A binder for this site on a transglycosylase SLT domain-containing protein from the Patescibacteria group has to suit a chemically mixed surface. Greasy isoleucine and valine side chains share it with a run of serines and with charges of both signs. Covering the hydrophobic groups is generally rewarding, but burying a polar group without a partner has a cost.

The target sequence: MVLASISGAQSPAQVKELPKVETSVTESSVVKKASNKEIENIMGTEEYVRQYFSDIPIMIRIAKCESTFRQLDKDGKVHRGIVNSRDVGVMQINEHYHLDQANKKDLNIYTIEGNTAYARDLYNREGTQPWSSSKPCWGKYENKELAINVK

The starting design, a 69-residue minibinder with four helices: DFDIFEGLAVIAYRVIKEKNGTYEDVLKAAKRYIAENVSEEDAEEVYEKFKEEFGEEVFKKLVEEIKKR

Here is the predicted structure of the unmutated complex.
Amino acid sequence: MVLASISGAQSPAQVKELPKVETSVTESSVVKKASNKEIENIMGTEEYVRQYFSDIPIMIRIAKCESTFRQLDKDGKVHRGIVNSRDVGVMQINEHYHLDQANKKDLNIYTIEGNTAYARDLYNREGTQPWSSSKPCWGKYENKELAINVK
Amino acid sequence: DFDIFEGLAVIAYRVIKEKNGTYEDVLKAAKRYIAENVSEEDAEEVYEKFKEEFGEEVFKKLVEEIKKR
């Protein structure tokens, strides 16, 4: 099954070298004309992630930044990163580095359940470091949500 | 509350950091990202805005900052 990509309205973007200050966050999310199926898949993934990571809110932001809440693409295959196609699913778990360990834990990173569960395990061991390359997108929320001071 | 240009910033960062890519590689990846996330009607405008804000000078500065790490 082939679904149209999500796209939308004009972008009032404030693009700098890296987004270091709070960007203007509007309903300017660009939304393509998409099938109801694609919209439902993304909405279901977002709802799952928000519920699963309600105790770790930064992970919800990371999921949005990493995959736009995509576990599956419009053709029903697992979502893969544009820059690195080995990055898999909603939390963009790199299969080259993580597949063996995920399998040993019986976590299928090609499913939303296994992808988010492996991401939680990774977060518990390393915090947000595994997703540091998307920090330009989520980093400003880290201070607001994880401002537990280390002395 | 997602801003498409936040996603484009991540794309640019990854092309540089993970692929040691050129400015042209950034533009190619950005175009693909826009095609996946922006309507055909808006895609050219978003792409031109991205190039306006993320030009070769900005690219070179980001490369230098990433290499310091």

All structures and binding outcomes here are computed predictions, not measurements. Each candidate adds mutations to the incumbent, the best design so far, and is compared with it.

## K19S+E65A

The binder's K19, in helix 1, rests against target V83, while its E65, in helix 4, has no steady contact. Is K19S+E65A likely to gain or lose affinity?

It is predicted to lose affinity, so the starting design stays. No reliable pose emerges. Serine may be too short to cover V83, though an indirect effect of E65A is also possible.

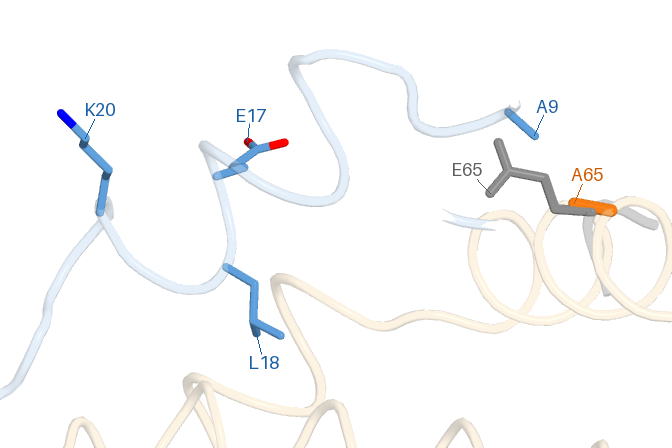
E65A near target A9, E17, L18 and K20, with the old side chain gray, the new one orange and target residues blue, as in all close-ups. In every panel, a dashed line is a polar contact in that particular model; the description keeps to bonds found in a majority of the models.

## R14E

In helix 1, the binder's R14 forms a salt bridge with target E66, leans on V83 and hydrogen-bonds to S133. Is R14E a favourable change?

No, it is predicted to be highly unfavourable, and the binder has no dependable placement. Reversing the charge probably turns attraction to E66 into repulsion.

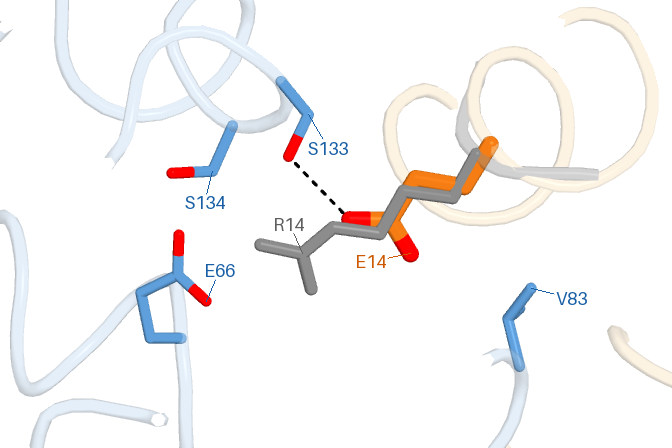
R14E with target E66, V83, S133 and S134.

## V10L+R14Y+A35S

Binder V10, in helix 1, sits against target S134 and C137, and R14 pairs with target E66. In helix 2, A35 makes a backbone hydrogen bond to target K32. Does V10L+R14Y+A35S strengthen binding?

No, predicted binding gets much weaker, with no trustworthy pose. Tyrosine cannot form the salt bridge and leucine may crowd its neighbours, but the three effects cannot be separated.

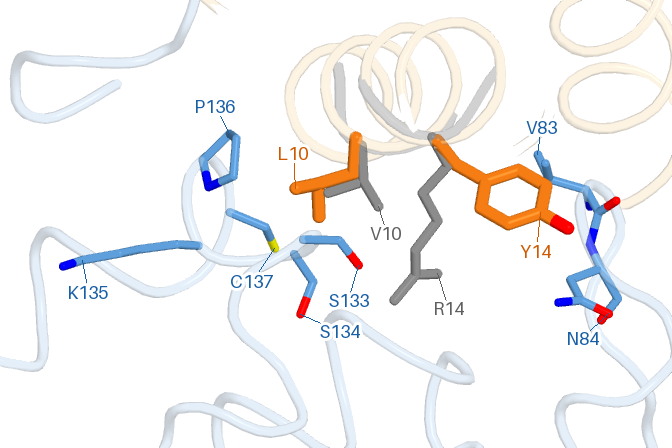
R14Y and V10L overlaid on the incumbent's pose, near target V83, S133, S134 and C137.

## V10Q

The binder's V10 offers a compact hydrophobic surface to target S134 and C137. Would V10Q alone gain or lose affinity?

It is predicted to lose a great deal, and the pose becomes uncertain. Glutamine is longer and more polar than valine. Since the leucine candidate also fares badly, limited room is a plausible explanation.

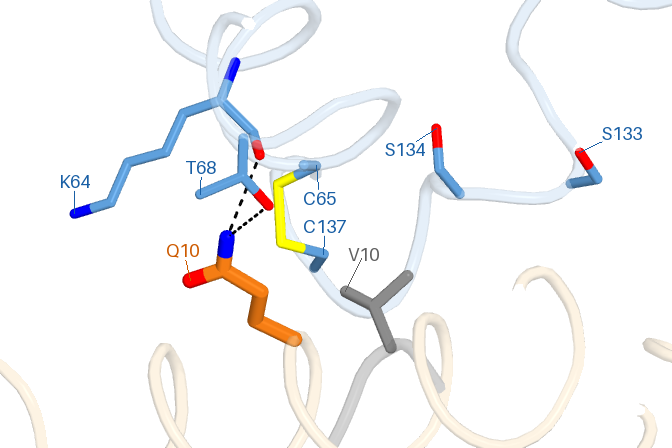
V10Q with target C65, S133, S134 and C137.

## E36R+V58A

Binder E36, in helix 2, lies against target I82, and V58, in helix 4, makes no lasting contact. Is E36R+V58A favourable?

No, the prediction is unfavourable and gives no firm pose. Arginine could be repelled by the target's nearby R70, although V58A is not tested separately.

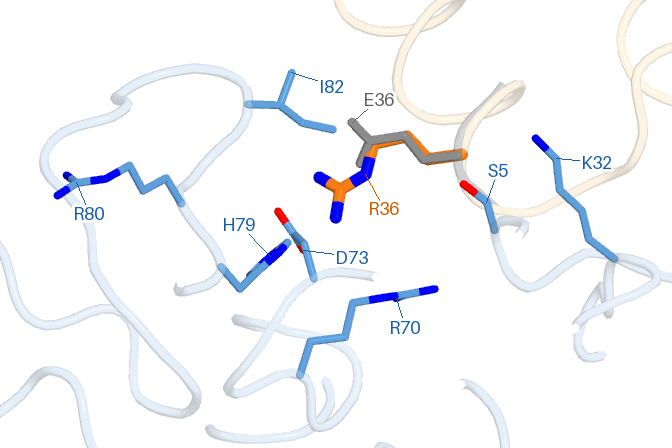
E36R overlaid on the incumbent's pose, near target K32, R70, H79 and I82.

## F5T+V10L

In the binder's first helix, F5 touches target V15, and V10 touches target S134 and C137. Does F5T+V10L strengthen binding?

No, modelled binding weakens sharply, and no convincing pose is found. Removing the aromatic ring may contribute, but every candidate that lengthens position 10 has done badly, consistent with a tight fit there.

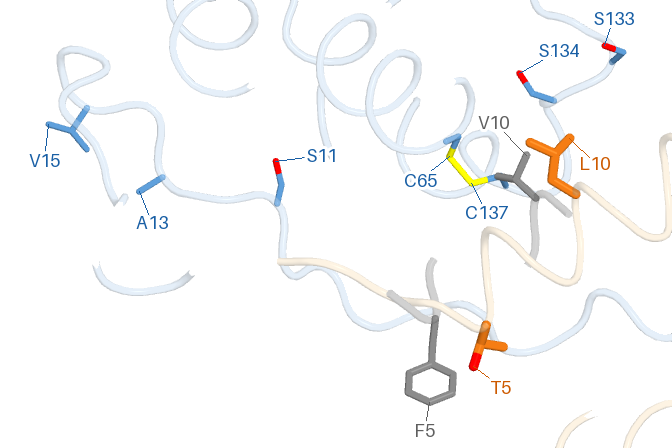
V10L and F5T with target V15, C65, S134 and C137.

## N37L

Binder N37, in helix 2, hydrogen-bonds to target R70. Is N37L likely to gain or lose affinity?

Probably neither: predicted affinity holds, and the incumbent stays. In a shifted pose, leucine nestles against target T68 and R70, while binder E36 gains a salt bridge to R70. These contacts may offset the lost hydrogen bond.

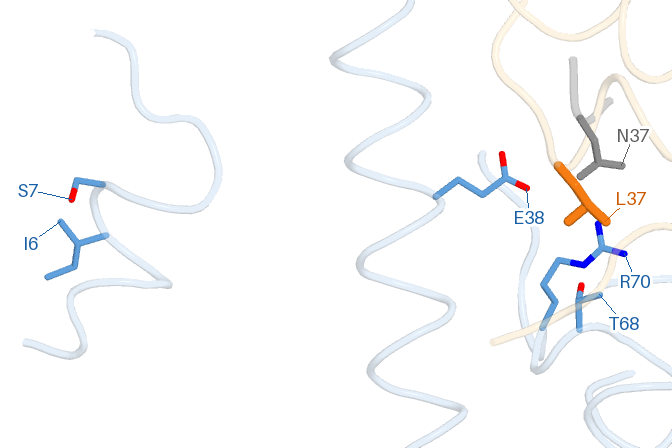
N37L with target T68 and R70.

## A9Q+E18V+Y33Q

In binder helix 1, A9 has no steady contact, while E18 hydrogen-bonds to target S133 and sits near the like-charged D87. Y33, in helix 2, covers target I82. Is A9Q+E18V+Y33Q a favourable combination?

No, it is predicted to be very unfavourable, leaving no reliable pose. Any relief of repulsion from D87 may be outweighed by losing the hydrogen bond and the ring over I82, but no single mutation can be blamed.

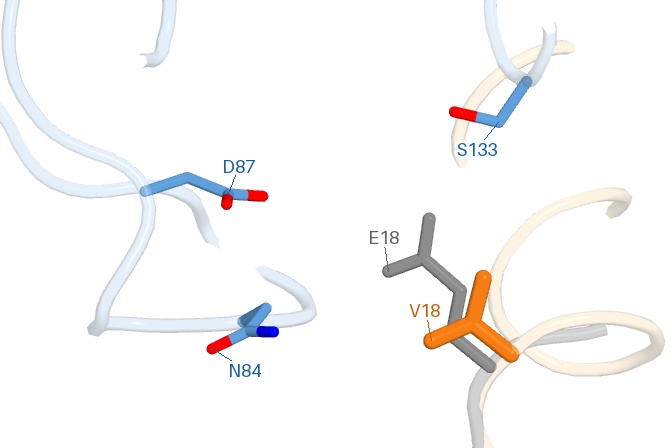
E18V overlaid on the incumbent's pose, beside target N84, D87 and S133.

## R14Y+R32E+E53R

The binder's R14 bridges to target E66, its R32 in helix 2 touches target I82, and its E53 in helix 3 touches target V15. Does R14Y+R32E+E53R strengthen binding?

No, computed binding is far weaker and the placement is unresolved. Two charge reversals cloud the interpretation, but the result again fits a need for positive charge opposite E66.

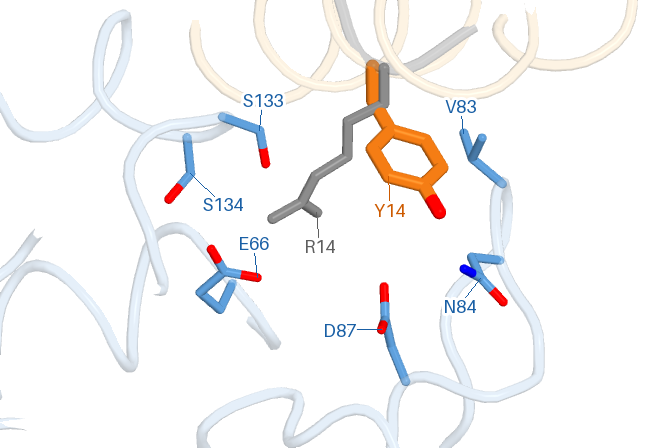
R14Y overlaid on the incumbent's pose, near target E66, V83, D87 and S133.

## Y33F

The ring of binder Y33 lies on target I82. Is Y33F, which removes only the hydroxyl, likely to gain or lose affinity?

Neither, according to the prediction, so the starting design remains the incumbent. The pose shifts, but phenylalanine still covers I82, suggesting that the hydroxyl adds little.

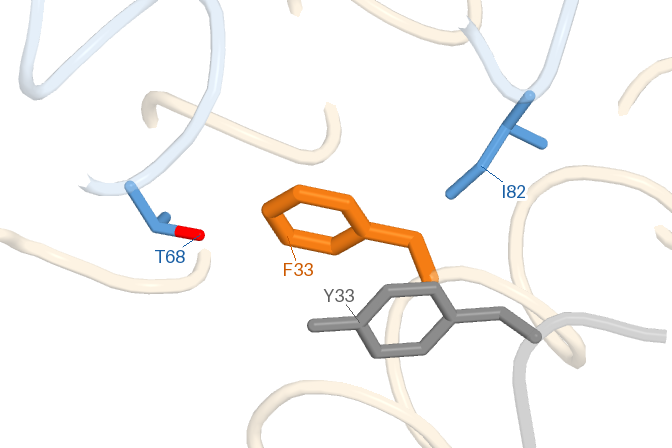
Y33F with target T68 and I82.

## R14K+S39P+V58A

Binder R14 contacts target E66, V83 and S133. Neither S39, in a binder loop, nor V58, in helix 4, steadily touches the target. Is R14K+S39P+V58A favourable?

Yes, it is predicted to be favourable, and all three mutations pass into a new incumbent. The pose is different, yet K14 keeps the salt bridge to E66 and lies against V83 and S133. P39 and A58 make no steady contact.

Lysine preserves the charge that glutamate and tyrosine lack, and proline may stiffen the loop, but the source of the gain is unclear. V58A has now appeared in both a losing and a winning candidate, so it is at least tolerable in this combination.

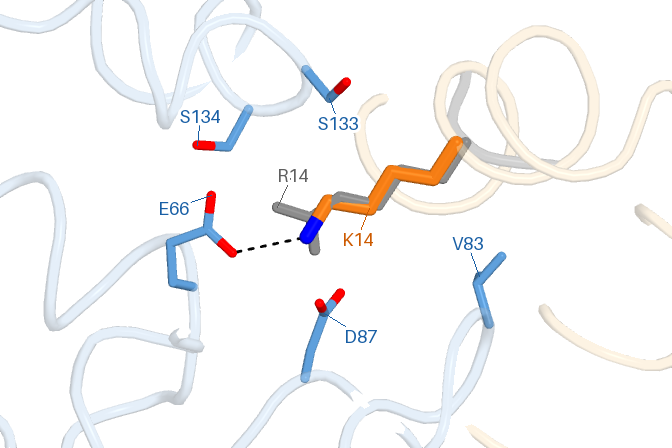
R14K with target E66, V83, D87, S133 and S134.

## Y33W

In the new incumbent, binder Y33 still rests on target I82. Does Y33W strengthen binding?

Yes, predicted binding strengthens, and W33 is carried forward. The pose shifts, with tryptophan still on I82. Its broader ring plausibly covers the isoleucine better, which fits the neutral result for phenylalanine and the poor one for the candidate containing glutamine.

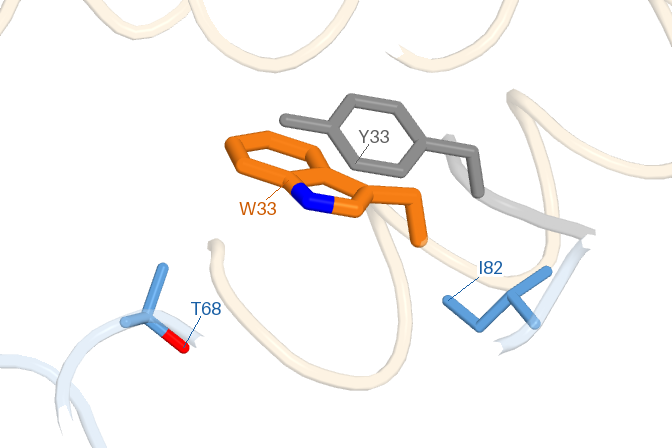
Y33W with target T68 and I82.

## Y13S+R69Q

Binder Y13, in helix 1, presses against target S133 and P136, while R69, at the binder's C-terminus, has no regular partner. Is Y13S+R69Q likely to gain or lose affinity?

It is predicted to gain, and both mutations join the incumbent. S13 hydrogen-bonds to the backbone of target S133, and in the shifted pose binder K17 also reaches S133. Q69 makes no steady contact. A small polar side chain may let the helix settle against this loop, though the mutations are only tested together.

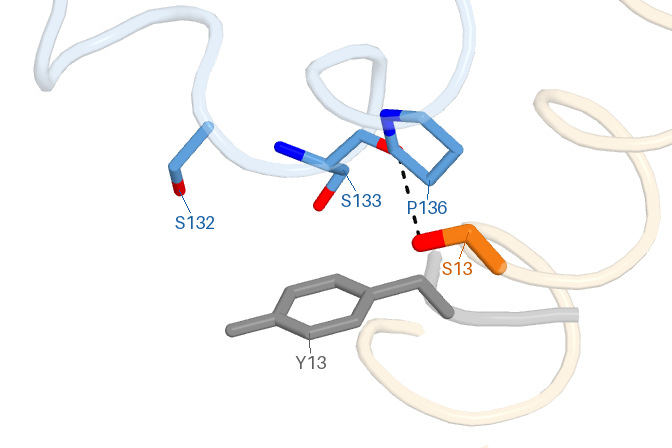
Y13S with target S132, S133 and P136.

## D1W+F2H+N37K

At the binder's N-terminus, D1 now only grazes target R61 and Y141, while F2 lies against target K64 and T68. Binder N37 hydrogen-bonds to target T68 and R70. Is D1W+F2H+N37K favourable?

No, it is predicted to be strongly unfavourable and is dropped. The pose shifts, and neither W1 nor H2 holds a contact. K37 keeps a hydrogen bond to T68 but brings its positive charge up against R70, and binder E36 loses its backbone hydrogen bond to that arginine. Lost packing and charge repulsion could both contribute.

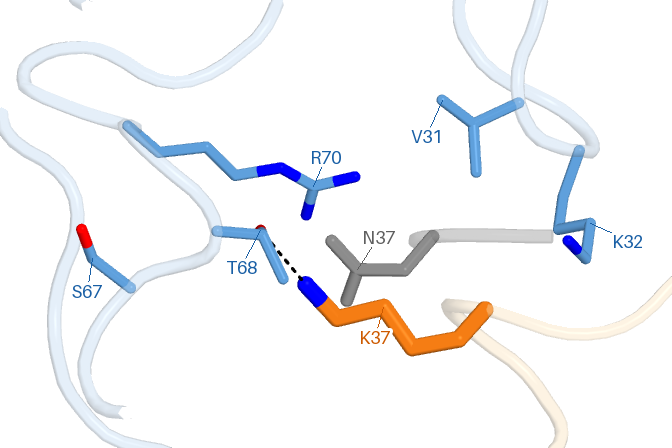
N37K with target K32, T68 and R70.

## F2L

Binder F2 occupies a patch formed by target K64 and T68. Does F2L strengthen binding?

No, modelled binding stays about the same, and the incumbent keeps F2. Leucine touches target K64 and C65, while binder I11 picks up a contact with target I82 and binder E18 packs against target S133. A hydrophobic side chain seems sufficient here, aromatic or not.

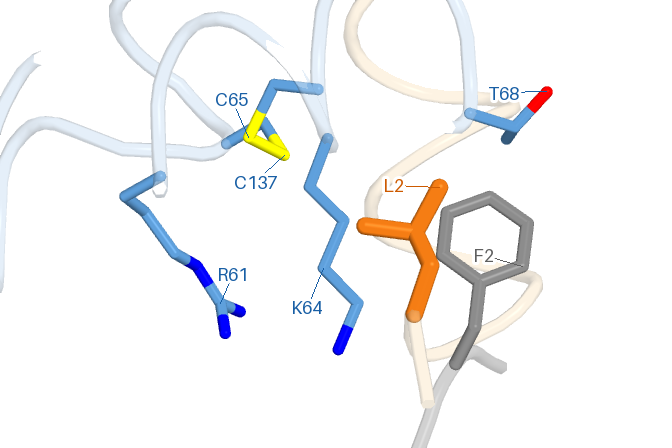
F2L with target K64, C65 and T68.

## R32A

The binder's R32 lies along target I82. Is R32A likely to gain or lose affinity?

Predicted affinity is essentially unchanged, so R32 stays. The pose shifts and alanine only brushes I82. The arginine's contact appears dispensable, perhaps because binder W33 already covers that residue.

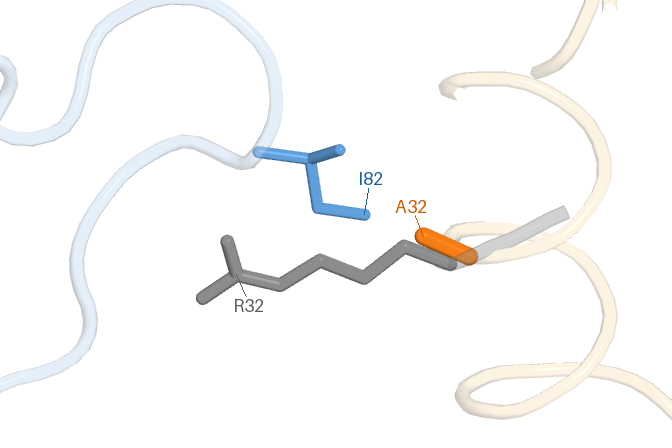
R32A with target I82.

## What the target wants

The best design carries Y13S+R14K+Y33W+S39P+V58A+R69Q. It is predicted to bind far better than the start, with a confidently modelled interface.

Its sequence: DFDIFEGLAVIASKVIKEKNGTYEDVLKAAKRWIAENVPEEDAEEVYEKFKEEFGEEAFKKLVEEIKKQ

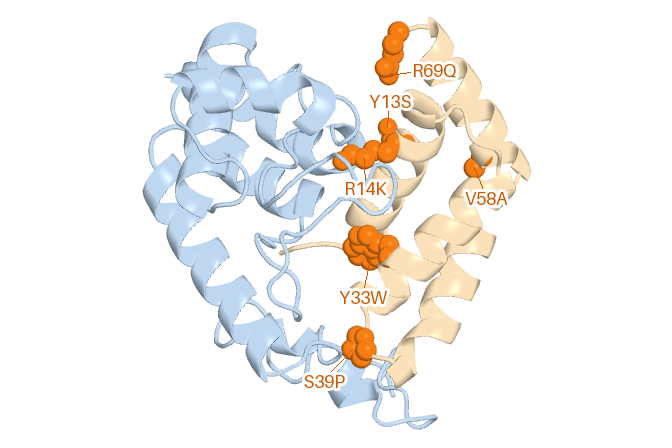
The final complex, with the target pale blue, the binder pale orange and side chains that differ from the start as orange spheres.

The predictions favour a positive charge at binder position 14, opposite target E66, and a compact valine at position 10, against target S134 and C137. They also favour a large aromatic side chain at position 33 over target I82, with tryptophan the best of those tried. Serine at position 13, bonded to the backbone of target S133, looks useful, with the caveat that it arrives alongside R69Q.

In the final model, binder I11, V15 and K19 surround target V83, and binder K17 and E18 hydrogen-bond to target S132 and S133 respectively. Binder E6 pairs with target K140, and binder P39 now touches target K32. None of these contacts is tested in isolation.

There is more freedom elsewhere in the binder: position 2 accepts phenylalanine or leucine, position 32 arginine or alanine, and position 37 asparagine or leucine. The predictions argue most clearly against a negative charge at 14 and a long polar side chain at 10. On the weaker evidence of combined mutations, they also discourage leucine at 10, tyrosine at 14, and positive charges at 36 or 37, next to the target's R70.